# Side-chain changes in a minibinder against a GTA-like protein

The surface covered by the binder is largely helical, combining nonpolar side chains with a scattering of polar groups and adjoining loops. It belongs to a gene transfer agent (GTA) like protein from Methylobacteriaceae, and the sequence shown may be a single domain of that protein. The binder, 70 residues long, presents β-strands and a terminal loop to this surface. All structures and outcomes here are computational predictions, and binding has not been measured.

Target sequence: MRTDTSRTAHYAEFAGRRRKFELRLGEIGELERRCGAGIGAIMLRLANHTFYGADVRETVRLGLIGGGEDLAGAEALMRYTVDGFPLSTHLQLAADILSAAVAGVEPEGNGETEGRSDAPATSPSGTAPGA

Starting binder: SSLEEAERIFEEEVKKREEKARKRGEEVKIKIKVLMEVDGNILAILKSNSGRFMFLVLTKDGVRWADLNQ

This is the structural model for those sequences.
Amino acid sequence: MRTDTSRTAHYAEFAGRRRKFELRLGEIGELERRCGAGIGAIMLRLANHTFYGADVRETVRLGLIGGGEDLAGAEALMRYTVDGFPLSTHLQLAADILSAAVAGVEPEGNGETEGRSDAPATSPSGTAPGA
Amino acid sequence: SSLEEAERIFEEEVKKREEKARKRGEEVKIKIKVLMEVDGNILAILKSNSGRFMFLVLTKDGVRWADLNQ
């Protein structure tokens, strides 16, 4: 079984298919604008169950766009799969998308074989969450 | 500092959870990936050996796991 080396993509079943979700810097910026909060505050609101609807909806929508879905397609998926259903159904998905974007993903198993220099895990910004 | 103290508190919570899993016959390893200070609280993003993301929150009232499942 080969591990996916994508470091910020999250894959999950959504709307009947396995789909790619990825928030890169552009999608993160738009998410923060739409939610009115920095990504850490959005994640804390999810963890505290004090989230706004946009925290869930926009995370999933922008994750789809960053994963390759076009704007109209992502919006249609939101209308058919999220807007008519309890937001709590998608809470874990939103948190996983955000977590992959902030903390990164490791190959299956344990991640001890990850690269050295090409792994942003060596980036100081990734290890200094209060800096 | 508050982040250093939070990390120690979080590591103790991780040990407790790993030990509880071990008593069930499970081998769970949980690593702290990121600590963030947000509005006077500290949020940890953690990851288990199965690849699952998990969260700990530290507030003035103590530490807790954030359960995002229904």
């Amino acid at each position: 079984m080969r591990t996916d080396t994508s470091r910020t993509a999250h894959y999950a079943e959504f709307a009947g298919r396995r789909r790619k979700f990825e928030l890169r810097l552009g999608e993160i910026g738009e998410l923060e604008r739409r939610c009115g909060a920095g990504i850490g505050a959005i994640m804390l609101r999810l963890a505290n169950h004090t989230f706004y609807g946009a925290d869930v909806r926009e995370t999933v929508r922008l994750g789809l766009i960053g994963g390759g879905e076009d704007l109209a397609g992502a919006e249609a998926l939101m209308r058919y799969t999220v807007d008519g259903f309890p937001l709590s159904t998608h809470l874990q998905l939103a948190a996983d998308i955000l977590s992959a974007a902030v903390a990164g993903v490791e190959p299956e198993g344990n991640g001890e074989t990850e690269g050295r220099s090409d792994a942003p895990a060596t980036s100081p910004s990734g290890t200094a969450p209060g800096a | 500092s508050s982040l250093e103290e939070a990390e120690r508190i979080f590591e103790e919570e991780v040990k407790k959870r790993e030990e509880k899993a071990r008593k069930r016959g499970e081998e769970v390893k949980i690593k702290i990936k990121v600590l963030m200070e947000v509005d006077g609280n500290i949020l940890a993003i953690l990851k288990s050996n199965s690849g699952r993301f998990m969260f700990l929150v530290l507030t003035k009232d103590g530490v807790r796991w954030a359960d995002l499942n229904q």

Each variant introduces mutations into the running best, initially the starting binder, and is compared with it.

## L35K/V38L

On the binder's first strand, Leu35 has no lasting contact with the target, while Val38 rests against target Gly40, Ala41 and Leu44. Predicted affinity is much lower. Leu38 loses target Ala41, and Lys35 makes no stable contact. The longer leucine may fit this shallow patch poorly, although the lysine could also be responsible.

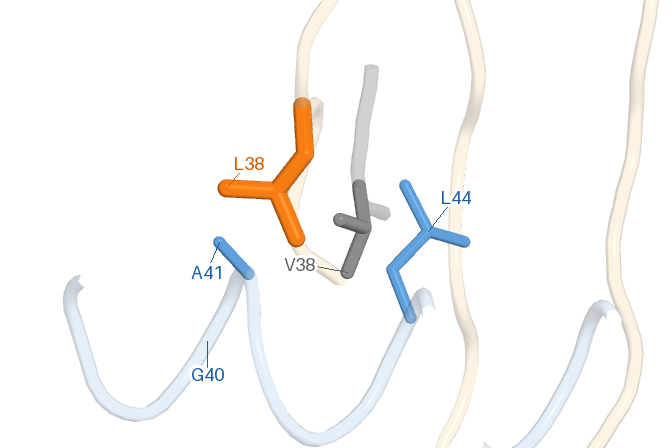
V38L beside target Gly40, Ala41 and Leu44, with the old side chain gray, the new one orange and target residues blue. Each close-up shows one of several predicted models, with close polar atoms joined by dashes; the description keeps to bonds found in a majority of the models.

## M36F/K47E

Binder Met36 grazes target Gly40, Met43 and Val102, and binder Lys47, on the second strand, brushes target Gly104, Val105 and Glu106. The pair is predicted to be harmless but is not retained. Phe36 lies against target Gly40 and Val102, Glu47 disengages, and binder Asp67 loses its backbone hydrogen bond to target His49. These changes may be minor or may cancel.

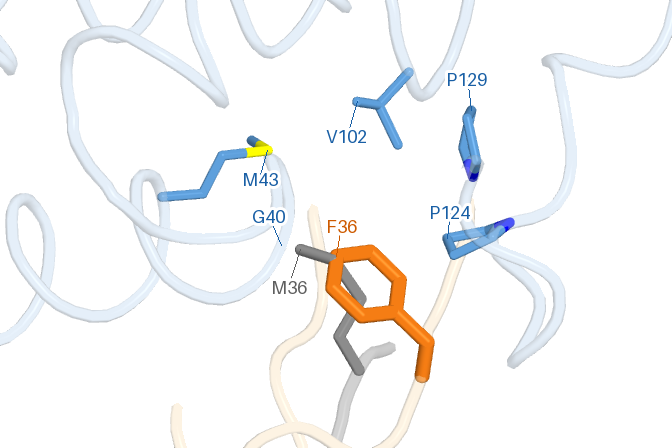
M36F near target Gly40, Met43 and Val102.

## L43F/A66M

Binder Leu43, on the second strand, contacts target Met43 and Leu44, while Ala66, in the terminal loop, meets target Ala47. The variant underperforms severely in silico. It yields no reliable binding arrangement, so new contacts cannot be assigned. Both replacements add bulk, and crowding at either site is plausible.

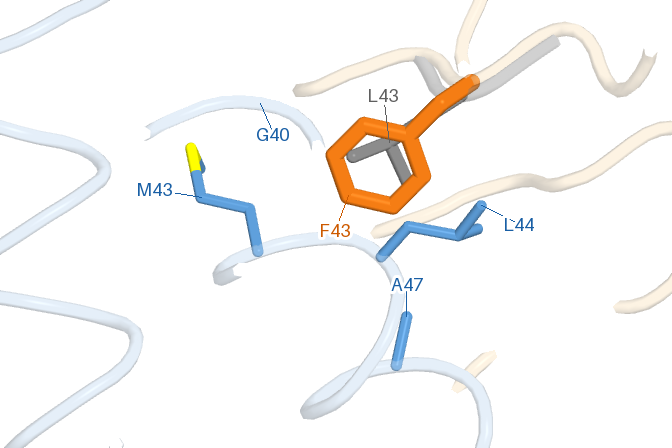
L43F overlaid on the earlier design's pose, near target Met43, Leu44 and Ala47.

## L35F/A66Y

Aromatic rings replace binder Leu35, which does not engage the target, and Ala66, which touches target Ala47. Predicted affinity decreases sharply. Phe35 stays out of contact and Tyr66 still meets target Ala47, but the binder moves, bringing its Leu68 against target Gln92. The tyrosine may be too large to let the loop settle.

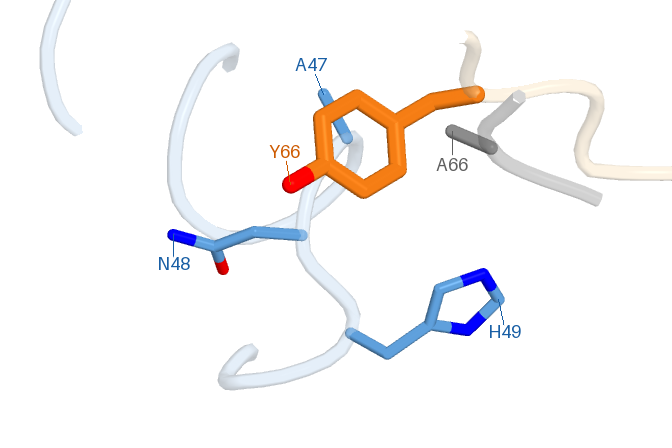
A66Y beside target Ala47, Asn48 and His49.

## A66G

This mutation removes the methyl group with which binder Ala66 contacts target Ala47. The variant outperforms the starting binder in silico and becomes the running best. Gly66 only skims target Ala47, but on the third strand binder Phe55 now reaches that residue, and binder Phe53 gains a backbone hydrogen bond to target Gln92. Less bulk, or glycine's greater backbone freedom, probably lets the sheet seat more closely.

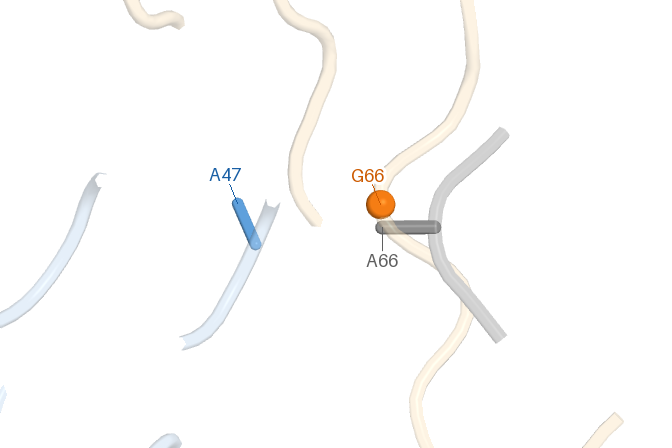
A66G next to target Ala47.

## V38I/L68S

Binder Val38 covers target Gly40, Ala41 and Leu44, and Leu68, in the terminal loop, lies against target Leu91 and Gln92. Together the mutations are expected to hurt. Ile38 preserves valine's contacts, whereas Ser68 gives up leucine's and merely brushes target His49. The binder moves, and its Asp67 loses the bond to that histidine. Loss of the leucine's nonpolar surface is the likelier cause.

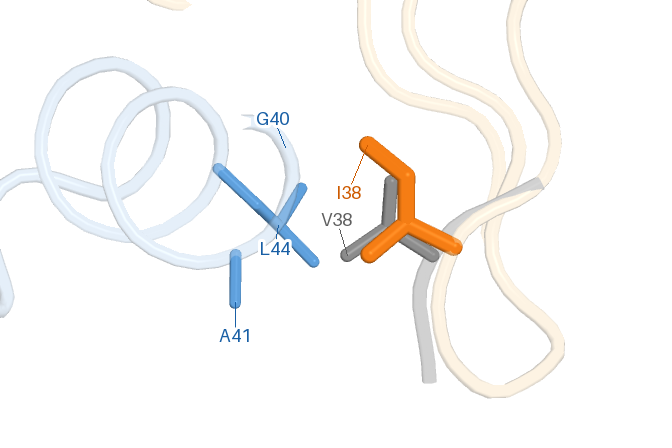
V38I with target Gly40, Ala41 and Leu44.

## V34I/G66K

Binder Val34, on the first strand, contacts target Ala103, while Gly66 skims target Ala47. Predicted affinity falls steeply. Ile34 adds target Val102, and Lys66 contacts target Ala47 and hydrogen-bonds to target Asn48. However, the contacts that binder Phe53 and Phe55 gained with A66G disappear, as does that between binder Asn41 and target Leu44. A long side chain at 66 may prop the sheet away, despite its own new bond.

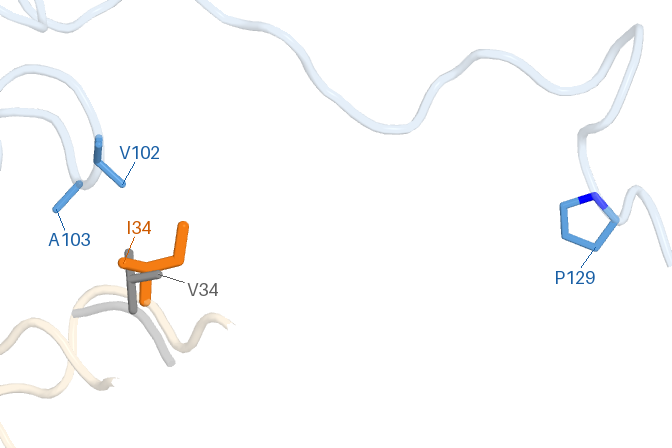
V34I near target Val102 and Ala103.

## I45F/F53N

Binder Ile45, on the second strand, touches target Met43, Val102 and Ala103. Binder Phe53 covers target Asp96, Ser99, Ala100 and Val105, and its backbone hydrogen-bonds to target Gln92 and Asp96. The combination is predicted to be very harmful, and the model cannot place the binder with confidence. Enlarging one central nonpolar residue while making another polar may spoil their joint fit.

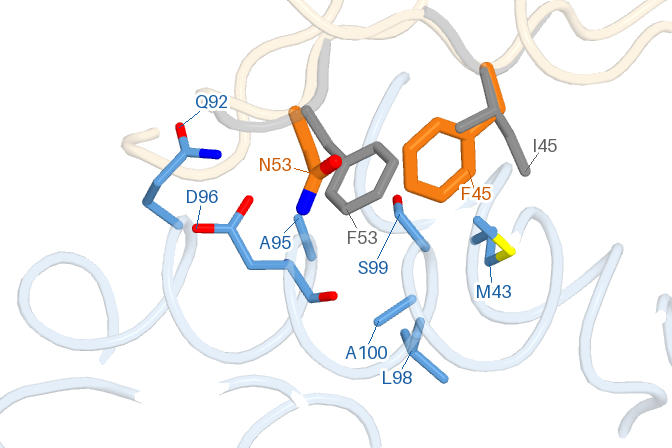
I45F/F53N overlaid on the earlier design's pose, near target Met43, Gln92, Asp96, Ser99 and Ala100.

## K33R/L35I

Binder Lys33, on the first strand, forms a salt bridge with target Glu106, and Leu35 has no regular partner. Predicted affinity increases, and both mutations enter the running best. In an adjusted pose, Arg33 hydrogen-bonds to the backbone of target Ala103 and Gly104, and binder Met36 contacts target Val102. Arginine's guanidinium group suits the exposed carbonyls at a helix end. Ile35 remains out of contact but might help stabilize the strand, so the credit cannot be divided.

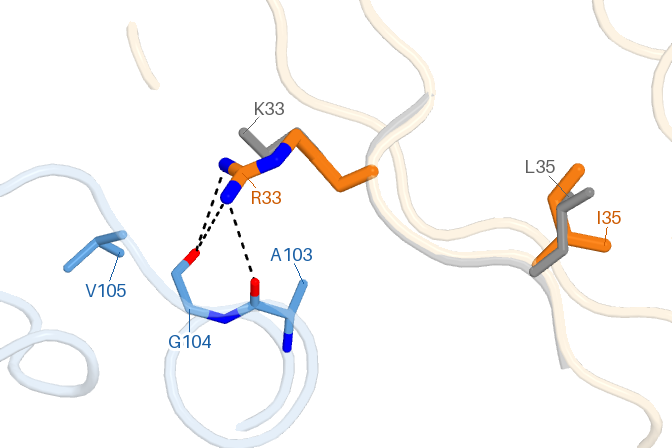
K33R/L35I near target Ala103, Gly104 and Val105, with the old binder overlaid on the new pose.

## I45V/F53Y

Binder Ile45 now touches target Met43, Ser99, Val102 and Ala103, while Phe53 still spans target Asp96, Ser99, Ala100 and Val105. This variant underperforms in silico. The binder repositions, and Val45 retains only target Ser99. Tyr53 gains a hydrogen bond to the backbone of target Gly104 but loses target Ala100 and Val105. The added bond apparently does not repay the lost nonpolar contact.

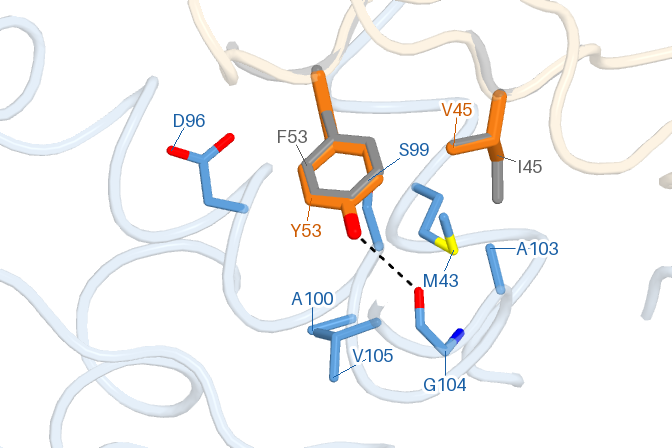
I45V/F53Y near target Met43, Ser99, Ala100 and Gly104, with the old binder overlaid on the new pose.

## V34E

A charged residue replaces binder Val34, which rests on target Ala103. Predicted affinity is essentially unchanged, and valine stays. Glu34 only grazes target Val102 and Ala103. As the binder moves, its Leu68 gains target Ala95 and its Met36 loses target Val102. The valine's contact therefore seems dispensable.

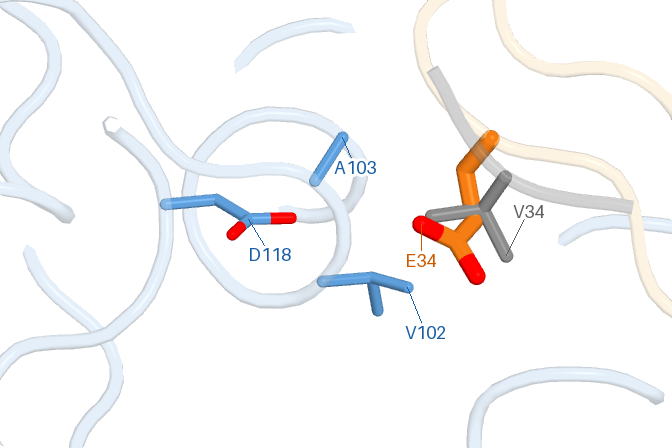
V34E near target Val102 and Ala103.

## L43R/F55L

Binder Leu43 and Phe55 both contact target Met43, and the phenylalanine also reaches target Ala47 and Ala95. The mutations are expected to hurt badly, and no dependable complex emerges. Placing a charge in this nonpolar center is probably costly, and the smaller leucine may leave a gap, but neither effect is isolated.

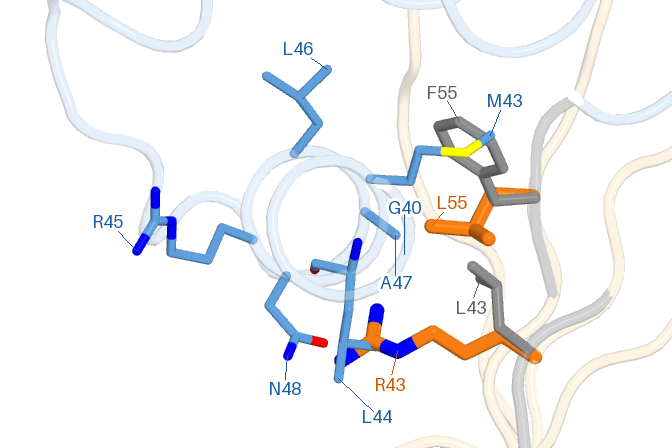
L43R/F55L overlaid on the earlier design's pose, near target Met43, Leu44 and Ala47.

## F53E/D67Q

Binder Phe53 lies along the target helix bearing Asp96 and Ser99, while the backbone of binder Asp67 bonds to target His49. Predicted affinity is far lower. Gln67 makes hydrogen bonds to target Ala47 and His49, but Glu53 loses its backbone bonds to target Gln92 and Asp96, along with contact with target Ala100 and Val105. Repulsion between the glutamate and target Asp96 could explain the accompanying displacement of the binder.

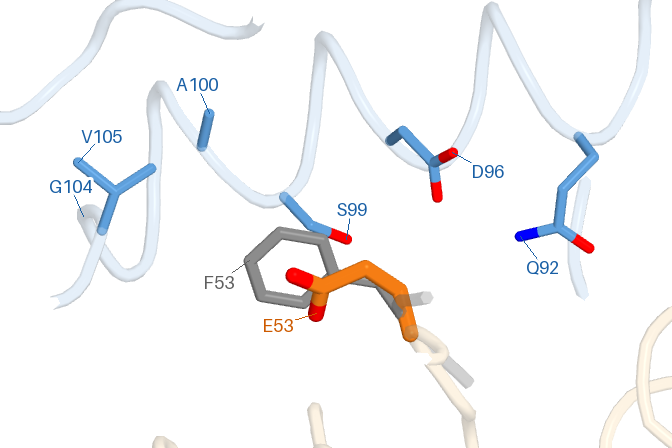
F53E beside target Gln92, Asp96, Ser99 and Ala100.

## S48A/Q70Y

Neither binder Ser48, on the second strand, nor the terminal Gln70 holds a persistent contact with the target. The pair is predicted to be neutral and is not carried forward. Ala48 remains uninvolved and Tyr70 just brushes target Ser88, consistent with both lying outside the main interface.

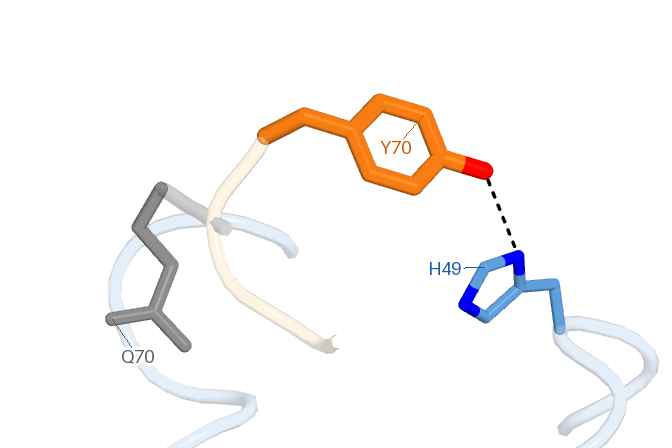
Q70Y near target His49, with the old binder overlaid on the new pose.

## I45F/F53N with Arg33 and Ile35

This pair returns in the updated running best, where binder Ile45 touches target Met43, Ser99, Val102 and Ala103, and Phe53 reaches from target Gln92 to Val105. Once more, predicted affinity decreases greatly. This time a complex is modelled, with the binder displaced. Phe45 keeps only target Met43 and Ser99, and Asn53 bonds to target Gln92 and Asp96 but leaves target Ser99, Ala100 and Val105. With both residues withdrawn, the end of that helix may be too poorly covered.

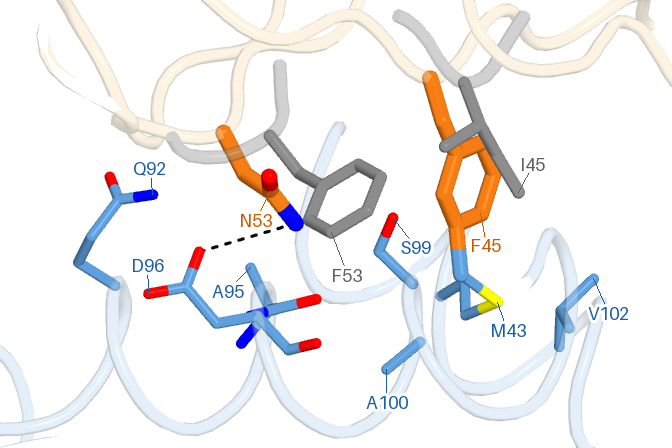
I45F/F53N with target Met43, Gln92, Asp96, Ser99 and Val102.

## N41Q/F53A

Binder Asn41, on the second strand, touches target Leu44, and the ring of binder Phe53 covers target Asp96, Ser99, Ala100 and Val105. Predicted affinity is higher, making this variant the running best. The longer Gln41 keeps target Leu44 and reaches target Asn48 with a hydrogen bond. Ala53 preserves the backbone bonds to target Gln92 and Asp96 and contacts target Ala95 and Asp96, while a change in pose brings binder Leu43 onto target Leu44.

The ring is thus not essential in this setting. Alanine may allow a close approach that the larger polar replacements do not, though the gain could come from Gln41.

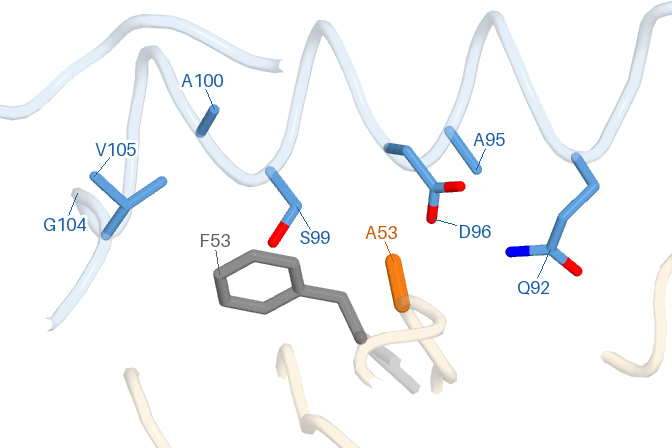
F53A beside target Gln92, Ala95, Asp96 and Ser99.

## R52K/F55Q

On the third strand, binder Arg52 lies against target Gln92 and hydrogen-bonds to it, while Phe55 contacts target Met43, Ala47 and Ala95. These mutations are predicted to be harmful. The binder resettles, with Lys52 touching target Gln92 without the bond and Gln55 retaining only target Ala47. An amide is probably a poor substitute for a ring on this nonpolar patch, and the lost bond may add to the cost.

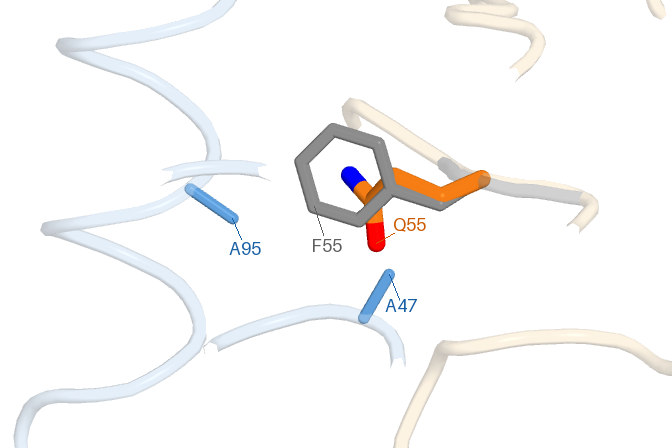
F55Q near target Ala47 and Ala95, with the old binder overlaid on the new pose.

## R64N

Binder Arg64, on the fourth strand, hydrogen-bonds to target Asn48. Shortening it leaves predicted affinity about the same, and arginine is kept. The binder moves, and Asn64 has no consistent partner. The bond appears to add little, perhaps because it is exposed to solvent or because binder Gln41 already engages the same residue.

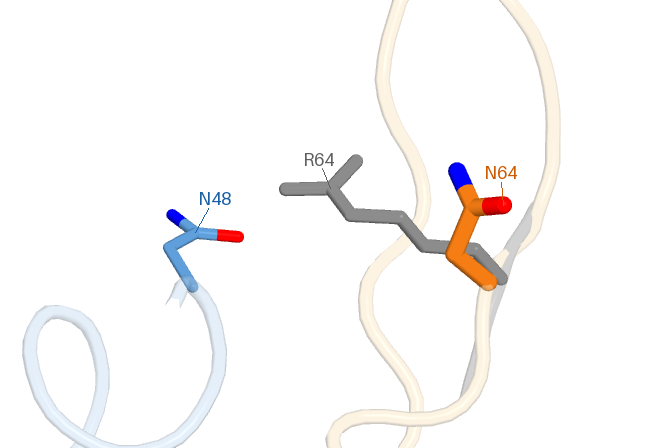
R64N near target Asn48.

## V57P

Binder Val57, on the third strand, contacts target Leu44. With proline here, the variant underperforms by a wide margin in silico. Pro57 meets target Ala47 instead, and in the altered pose binder Ala53 loses target Ala95, although other contacts form. Proline lacks a backbone amide hydrogen and probably distorts the sheet that presents the interface.

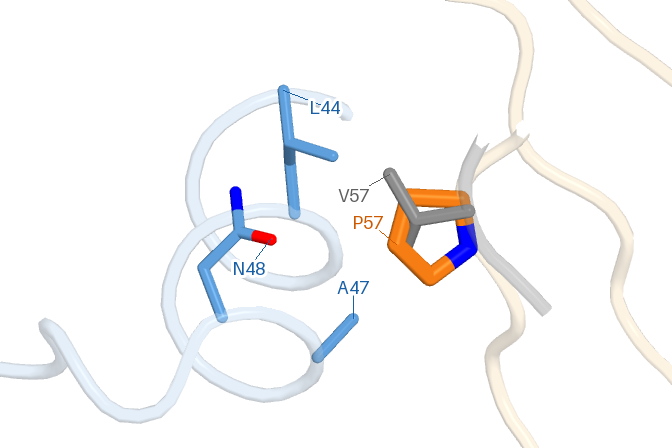
V57P with target Leu44, Ala47 and Asn48.

## The resulting design and the target's preferences

The best design overall is the N41Q/F53A variant, which carries K33R/L35I/N41Q/F53A/A66G relative to the start. It far outperforms the starting binder in silico, and its interface is predicted with confidence.

Final binder: SSLEEAERIFEEEVKKREEKARKRGEEVKIKIRVIMEVDGQILAILKSNSGRAMFLVLTKDGVRWGDLNQ

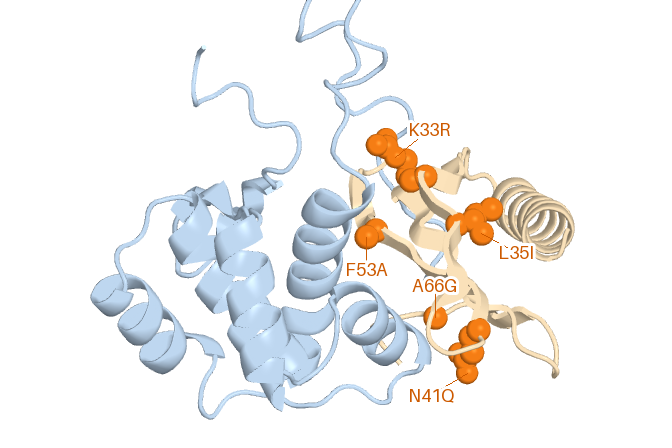
The final complex, with the target pale blue, the binder pale orange and side chains that differ from the start shown as orange spheres.

The predictions favor an intact sheet with a closely fitted nonpolar center. Binder Val38, Leu43 and Val57 surround target Leu44, Ile45 meets target Met43, Ser99 and Val102, and Phe55 spans target Met43, Ala47 and Ala95. Binder Leu68 extends this surface to target Leu91 and Gln92. Small residues are favored where the chains approach closely: glycine at binder position 66 and, less certainly, alanine at 53, whose backbone bonds to target Gln92 and Asp96.

At the rim, the models favor long polar side chains on the binder: Arg33 toward the target's Ala103 backbone and Glu106, Gln41 toward target Asn48, and Arg52 toward target Gln92. Binder positions 34, 48, 64 and 70 appear more forgiving.

The predictions argue against bulk at binder position 66, proline at 57, resizing Ile45, an acidic residue facing target Asp96, and polar replacements at 43, 55 or 68. Most of these lessons rest on paired mutations, and only those for Gly66, Glu34, Asn64 and Pro57 come from single changes.